# Nanobody designs against an antitoxin SocA-like Panacea domain

The target is a bacterial antitoxin SocA-like Panacea domain-containing protein: MKAMDVAARIINRCIDMNNPISNLKLQKILYFINMHYLVNRQKHLIDGELFEAWQYGPVIEEVYNKYAVFVANPIKVRDIRANIEHFPQDDANMLYNFIDKAANVPSWQLVEFSHARGGAWDRVYRDGVGAHEIIPNVFIEEEARSIRERQ

Starting nanobody (numbered sequentially, not by Kabat or IMGT): QVQLVESGGGLVQAGDSLRLSCAASGRTVDDYYIGWFRQALGKEREFVAVINWSGGRTYYTDSVKGRFTISRDNAKNTVYLQMNSLKPEDTAVYYCARDDGNNPIVWLMPNVIDYWGQGTQVTVSS

Predicted complex (target, then binder):
Amino acid sequence: MKAMDVAARIINRCIDMNNPISNLKLQKILYFINMHYLVNRQKHLIDGELFEAWQYGPVIEEVYNKYAVFVANPIKVRDIRANIEHFPQDDANMLYNFIDKAANVPSWQLVEFSHARGGAWDRVYRDGVGAHEIIPNVFIEEEARSIRERQ
Amino acid sequence: QVQLVESGGGLVQAGDSLRLSCAASGRTVDDYYIGWFRQALGKEREFVAVINWSGGRTYYTDSVKGRFTISRDNAKNTVYLQMNSLKPEDTAVYYCARDDGNNPIVWLMPNVIDYWGQGTQVTVSS
Repeated sequence: MKAMDVAARIINRCIDMNNPISNLKLQKILYFINMHYLVNRQKHLIDGELFEAWQYGPVIEEVYNKYAVFVANPIKVRDIRANIEHFPQDDANMLYNFIDKAANVPSWQLVEFSHARGGAWDRVYRDGVGAHEIIPNVFIEEEARSIRERQ
Repeated sequence: QVQLVESGGGLVQAGDSLRLSCAASGRTVDDYYIGWFRQALGKEREFVAVINWSGGRTYYTDSVKGRFTISRDNAKNTVYLQMNSLKPEDTAVYYCARDDGNNPIVWLMPNVIDYWGQGTQVTVSS
């Protein structure tokens, strides 16, 4: 799925559950829903777009820029993209359940989770040296593999 | 192997307090995450609170923040969940869980967590 279509689904689900989210939390849920899909299906949910290593965790710049108008405020305006592009039918319940769980975690805790030592973001950000650099998908795949395979 | 034994559950009234304990035994590692999930009837298990054992850093779900406190006693290998101002919606089976990995995102992915206790019932009547 395109990152914008996944973002629309996240936004509209959070509105439906009476728990609208900020742009910051949206970016963290985008990263973690893709990680969740990698762990459970061994493929990316978000296809073709790359995450960047920002100070407060992974970001897809195109999605960030679309919702920058809300600043730090909850996004309370539905996105019509969610009426067009749907999650894979066999995975929709799993993905919506994950969205609901992640939306109930404070944004700063999700930021700290995304900063996991040795994780994909950490390997690129390197205390600011790699700020705004692309996080290679192979680093995200390696992080997902380490979660699935604990040795 | 790791064994986790929960205690402290029971039936209480809204506004009451309870303290859950989780005694851990078995394998020793340098660091891990240990904490609590809960599962209400007909719902999936949800994250409640977790503590990083060595650093003592704590994380909470929004619905319990300010009411619940997770803590540890290194000498007893025990983690506690102090639950204050209990509400009927806190009614659930509370599970102790431990993950020996270093990635806290697993607390949003309970299927990948290493070790679970048997659970203890907490029932809050109005």

All structures and binding outcomes here are computed predictions, not laboratory measurements.

## Design 1

I105->Q/V106->Y in CDR3 gives a large predicted loss against the starting nanobody, our initial template. The binder's I105 rests on target F32 and its V106 on target I147, and the variant cannot be placed reliably. A polar amide and a bulky ring may both fit poorly against these hydrophobic helix residues.

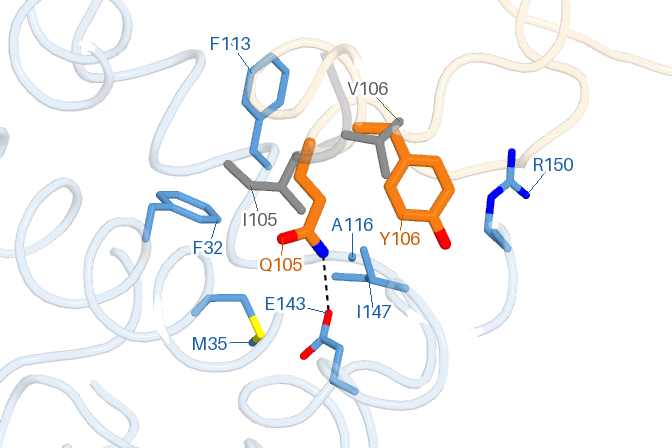
I105->Q/V106->Y near target F32 and I147, with old side chains gray, new ones orange and target residues blue. Dashes in these pictures mark polar contacts in a single prediction; a bond that most other predictions lack is treated as absent in the text.

## Design 2

With N103->D/L108->I in CDR3, predicted binding is sharply reduced, and no dependable pose emerges. The template's N103 hydrogen-bonds to target E143 and touches target I147, so aspartate would put like charges together. Its L108 lies against target F98 and A102, where isoleucine's earlier branching may be awkward.

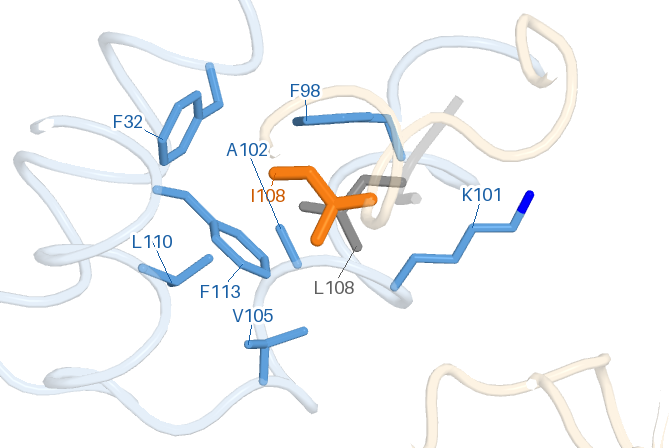
L108->I near target F98 and A102.

## Design 3

N103->V/I113->L, again in CDR3, brings a large predicted loss and an uncertain binding mode. Valine's side chain cannot make the hydrogen bond from binder N103 to target E143. Binder I113 only grazes target R150, so I suspect position 103, though the swaps are not separated.

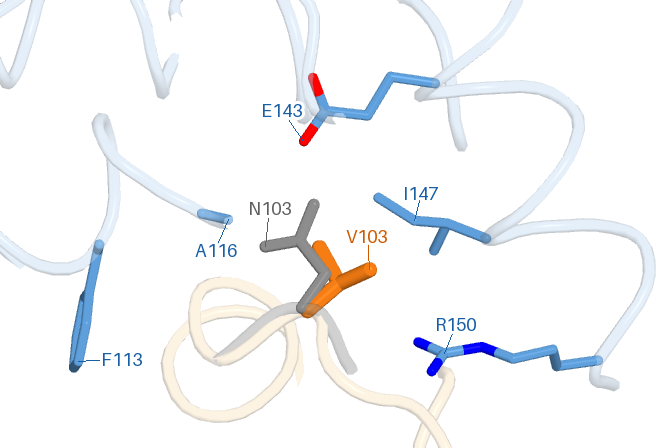
N103->V near target E143 and I147.

## Design 4

T58->P/W107->F produces a predicted gain and becomes the template. In CDR3, W107 has no stable contact, whereas F107 settles against target F113, although binder V106 loses its hold on target I147. The smaller ring plausibly fits better. CDR2 position 58 makes no lasting contact either way, but proline could help by stiffening the loop.

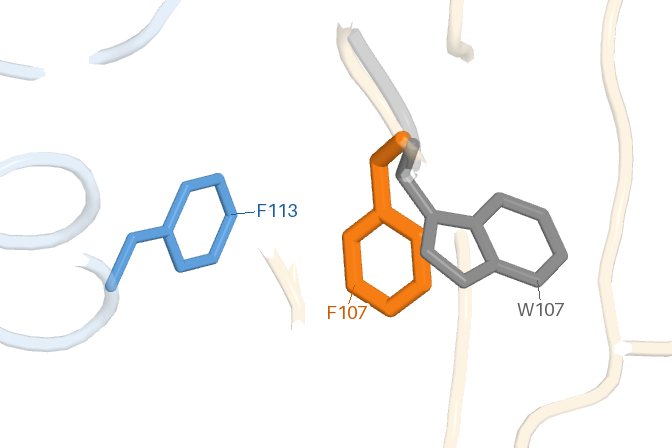
W107->F beside target F113.

## Design 5

Predicted binding is greatly reduced by Y59->M/P104->I/I105->G, and the complex cannot be modelled with confidence. The template's Y59 (CDR2) lies on target Q109 and F113. In CDR3, P104 also meets target F113, and I105 bridges target F32 and I147. The swaps remove an aromatic ring, a backbone restraint and a hydrophobic side chain, any of which could matter.

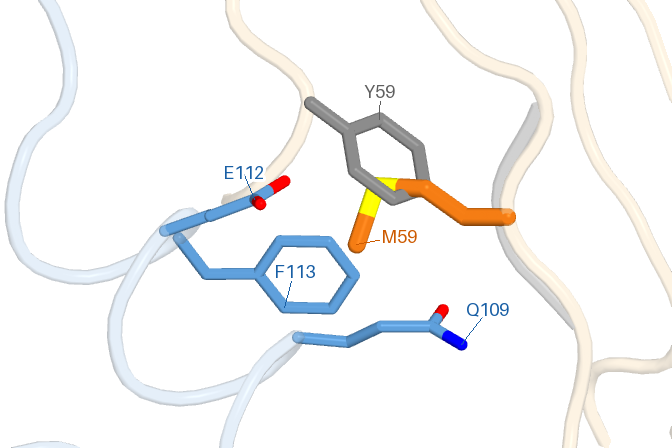
Y59->M near target Q109, E112 and F113, with the variant overlaid on the earlier pose.

## Design 6

R57->N/D100->I/N103->L leads to a large predicted loss, with no trustworthy pose. Asparagine lacks the charge for the salt bridge between CDR2's R57 and target E112, and leucine cannot replace the hydrogen bond from CDR3's N103 to target E143. Binder D100 only brushes target R150, so the other swaps look more suspect.

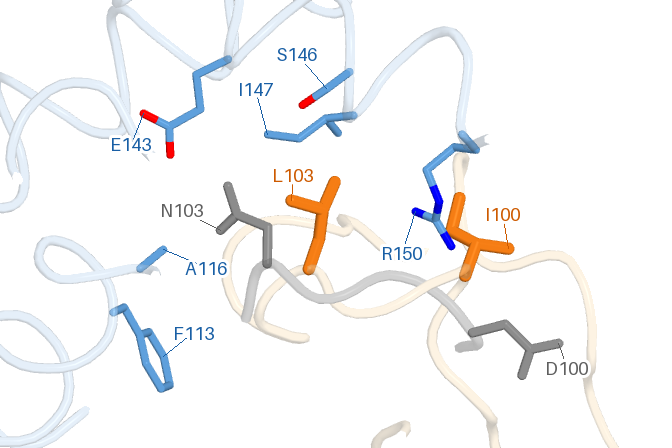
N103->L/D100->I near target E143, I147 and R150, with the variant overlaid on the earlier pose.

## Design 7

The CDR3 swaps F107->W/V112->W/I113->Q leave predicted binding much reduced and the placement unresolved. Reverting binder F107 probably gives up its contact with target F113, but the starting nanobody docks with W107, so that seems insufficient. Binder V112 sits at the edge of target V39, I147 and R150, where tryptophan may not fit. Binder I113 has no steady contact to lose.

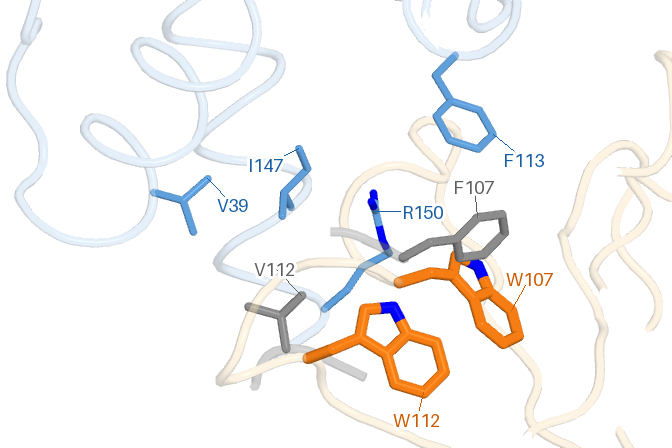
V112->W/F107->W near target V39, F113, I147 and R150.

## Design 8

Predicted binding is improved with G55->T/D99->E/V112->A, and this is the new template. In CDR3, the longer E99 keeps the salt bridge that D99 makes with target R150. A112 skims target I147, R150 and Q151, much as valine skims V39, I147 and R150. CDR2 position 55 has no persistent contact before or after. These small differences do not clearly explain the result.

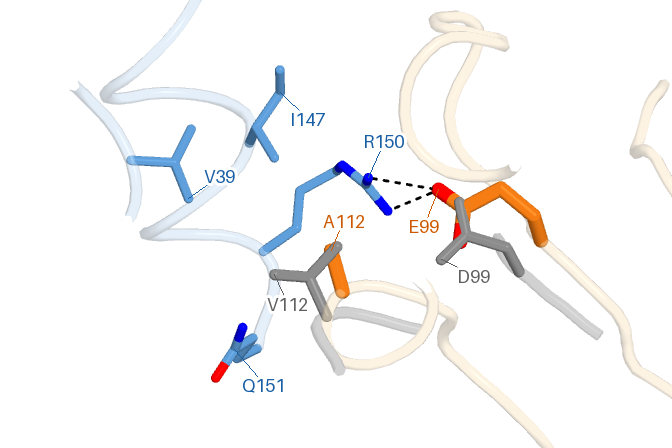
V112->A/D99->E near target I147, R150 and Q151.

## Design 9

For Y59->R/L108->I, the result is a large predicted loss without a credible pose. The template's Y59 lies across target Q109, E112 and F113 and hydrogen-bonds to E112. Arginine could pair with that glutamate but may not replace the ring's fit. Binder L108 contacts target F98, K101 and A102, and since isoleucine there also features in design 2, it may be responsible instead.

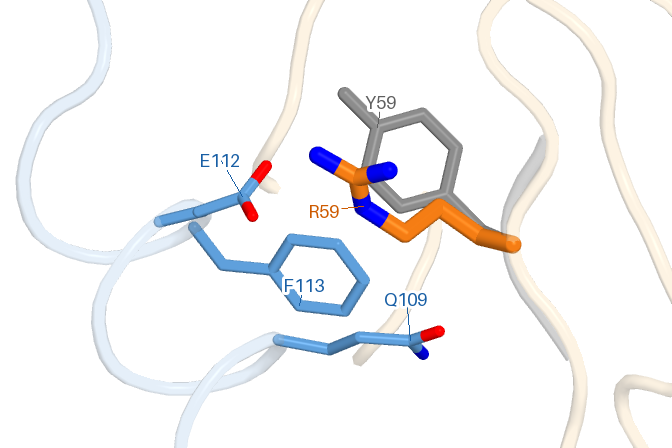
Y59->R near target Q109, E112 and F113, with the variant overlaid on the earlier pose.

## Design 10

N102->H/F107->D/L108->F in CDR3 causes a steep predicted loss, leaving the docking uncertain. The template's N102 hydrogen-bonds to the backbone of target R117, a geometry histidine may not match. Aspartate puts a charge where binder F107 meets target F113, and phenylalanine may crowd the spot that binder L108 fills beside target F98, K101 and A102.

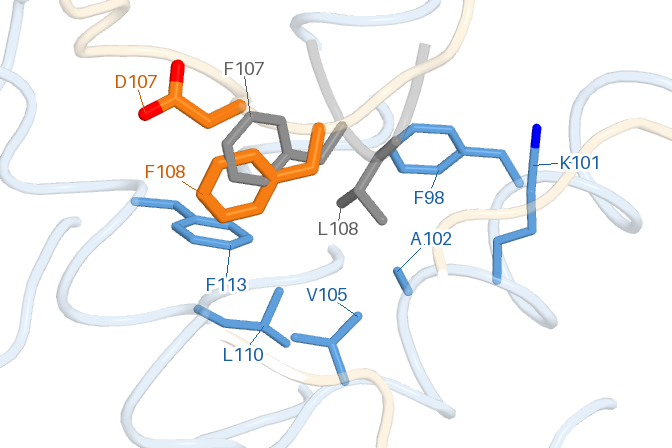
L108->F/F107->D near target F98, A102 and F113, with the variant overlaid on the earlier pose.

## Design 11

N52->K/D114->K yields a predicted gain and takes over as the template. CDR3's D114 forms a salt bridge with target R150, while K114 makes no stable contact, so that bridge appears dispensable with binder E99 present. CDR2 position 52 has no steady contact in either form. Elsewhere, framework S63 gains hydrogen bonding to target N104. A slight shift in pose may be involved, but the lysines' own contacts do not explain the result.

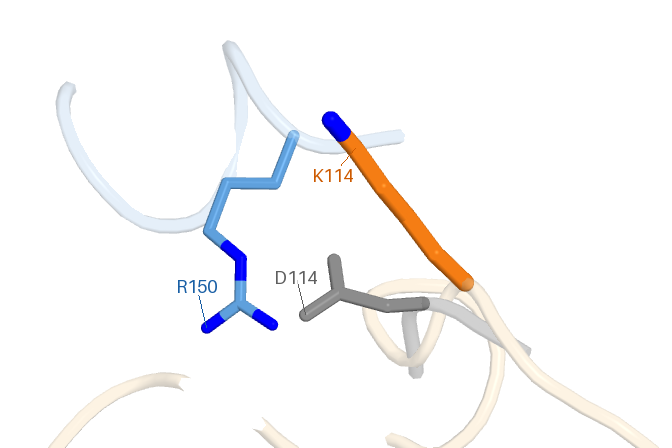
D114->K beside target R150.

## Design 12

With I105->L/N111->D/A112->G in CDR3, predicted binding is heavily reduced. Binder L105 still reaches target F32 and I147 but misses M35, which isoleucine touches. Binder D111 and G112 both lose contact with target Q151, although the glycine keeps the backbone hydrogen bond to target R150. Binder N103 also slips off target A116. Together, these changes suggest a more loosely seated loop.

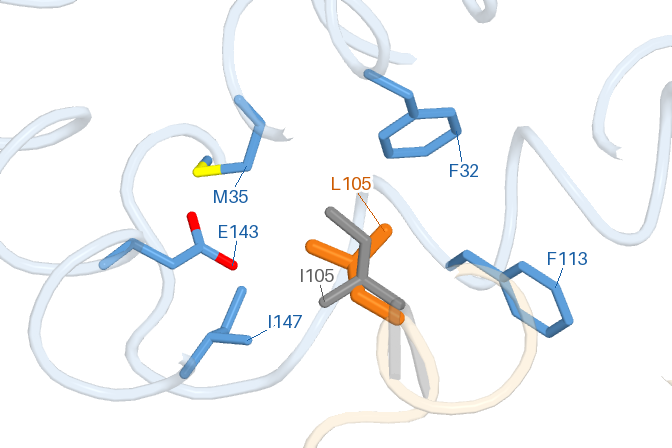
I105->L near target F32, M35 and I147.

## Design 13

A large predicted loss follows F107->K/L108->F, and no convincing complex is found. The template's F107 rests on target F113 and its L108 on target F98 and A102. As in design 10, a charge and an extra ring arrive together on this hydrophobic surface. Reversing the charge does not help, but the shared F108 could account for both results.

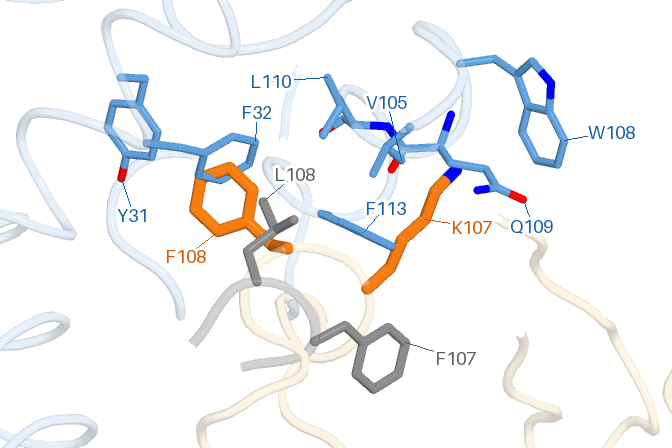
L108->F/F107->K near target F32, L110 and F113, with the variant overlaid on the earlier pose.

## Design 14

N102->R/N103->K/M109->L in CDR3 greatly reduces predicted binding and leaves the pose in doubt. The template's N102 bonds to the backbone of target R117, while its N103 bonds to target E143 and touches A116. Lysine complements that glutamate in charge, but both new basic side chains may be too long. Binder M109 nestles among target M35, H36, V39 and F98, where branched leucine may adapt less well.

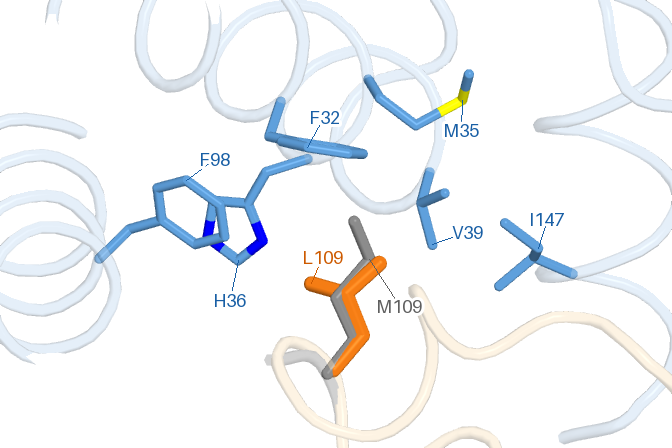
M109->L near target M35, H36, V39 and F98.

## Design 15

Y59->N/F107->L ends in a large predicted loss. Binder N59 retains contact with target Q109 but loses tyrosine's contacts with target E112 and F113, including the hydrogen bond. Binder L107 still meets target F113, and binder V106 takes over from I105 against target I147. The missing tyrosine is the likelier cause, although the CDR3 rearrangement may contribute.

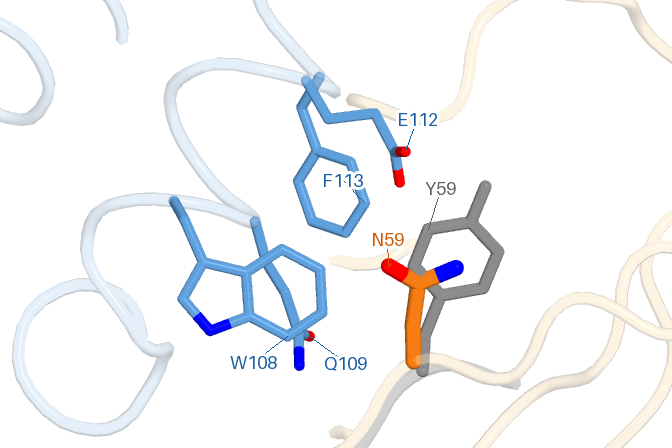
Y59->N near target Q109, E112 and F113.

## Design 16

Predicted binding is far lower after P104->G/L108->W/A112->Q in CDR3, with no reliable placement. Glycine removes the ring that binder P104 sets against target F113 and probably loosens the loop. Tryptophan may overfill binder L108's site at target F98 and A102. Glutamine adds bulk where binder A112 touches target Q151 and hydrogen-bonds through its backbone to target R150.

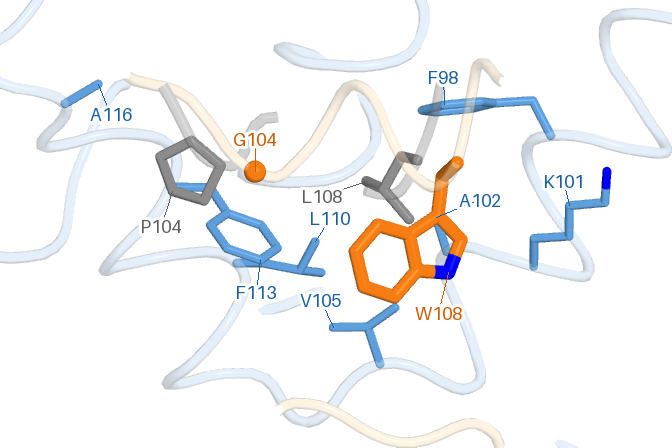
L108->W/P104->G near target F98, A102 and F113.

## What the target wants from a binder

The best overall is design 11, a large predicted gain over the start with a confidently modelled interface. It carries N52->K/G55->T/T58->P/D99->E/W107->F/V112->A/D114->K.

Final sequence: QVQLVESGGGLVQAGDSLRLSCAASGRTVDDYYIGWFRQALGKEREFVAVIKWSTGRPYYTDSVKGRFTISRDNAKNTVYLQMNSLKPEDTAVYYCAREDGNNPIVFLMPNAIKYWGQGTQVTVSS

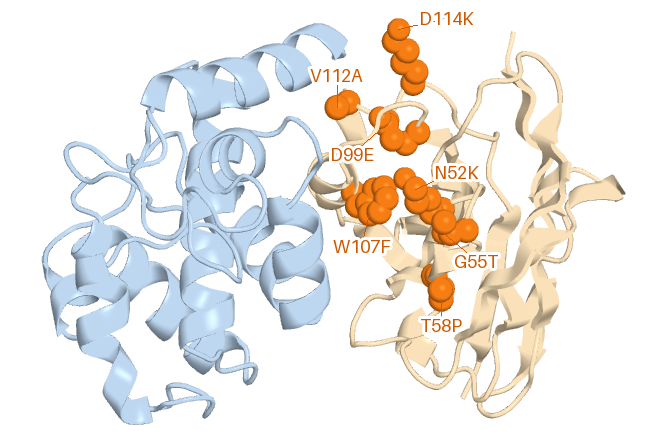
The final complex, with the target pale blue, the binder pale orange and side chains that differ from the start as orange spheres.

Every design combines swaps, so preferences at single positions are inferences. The predictions favor a closely fitted hydrophobic CDR3: P104 and F107 on target F113, I105 on target F32, M35 and I147, L108 on target F98 and A102, and flexible M109 among target M35, H36, V39 and F98.

Around this core, they favor short, neutral amides at binder 102 and 103, for the target's R117 backbone and E143. An acid at binder 99 pairs with target R150, while 114 need not be acidic, and small A112 and polar N111 sit by target Q151. In CDR2, they favor aromatic Y59 across target Q109, E112 and F113, with basic R57 pairing with that glutamate.

The framework also contributes in the model, though it is never varied. Binder E44 and D62 form salt bridges with target K101 and K25 respectively, F47 meets target V105, and Y60 and S63 hydrogen-bond to target Q109 and N104 respectively.

The predictions argue against charge at binder 107, large side chains at 108 or 112, glycine in the CDR3 core, and replacing Y59 or N103. Even conservative swaps at binder 105, 108 and 109 appear only in designs with large predicted losses, so shape seems to matter as well as hydrophobicity.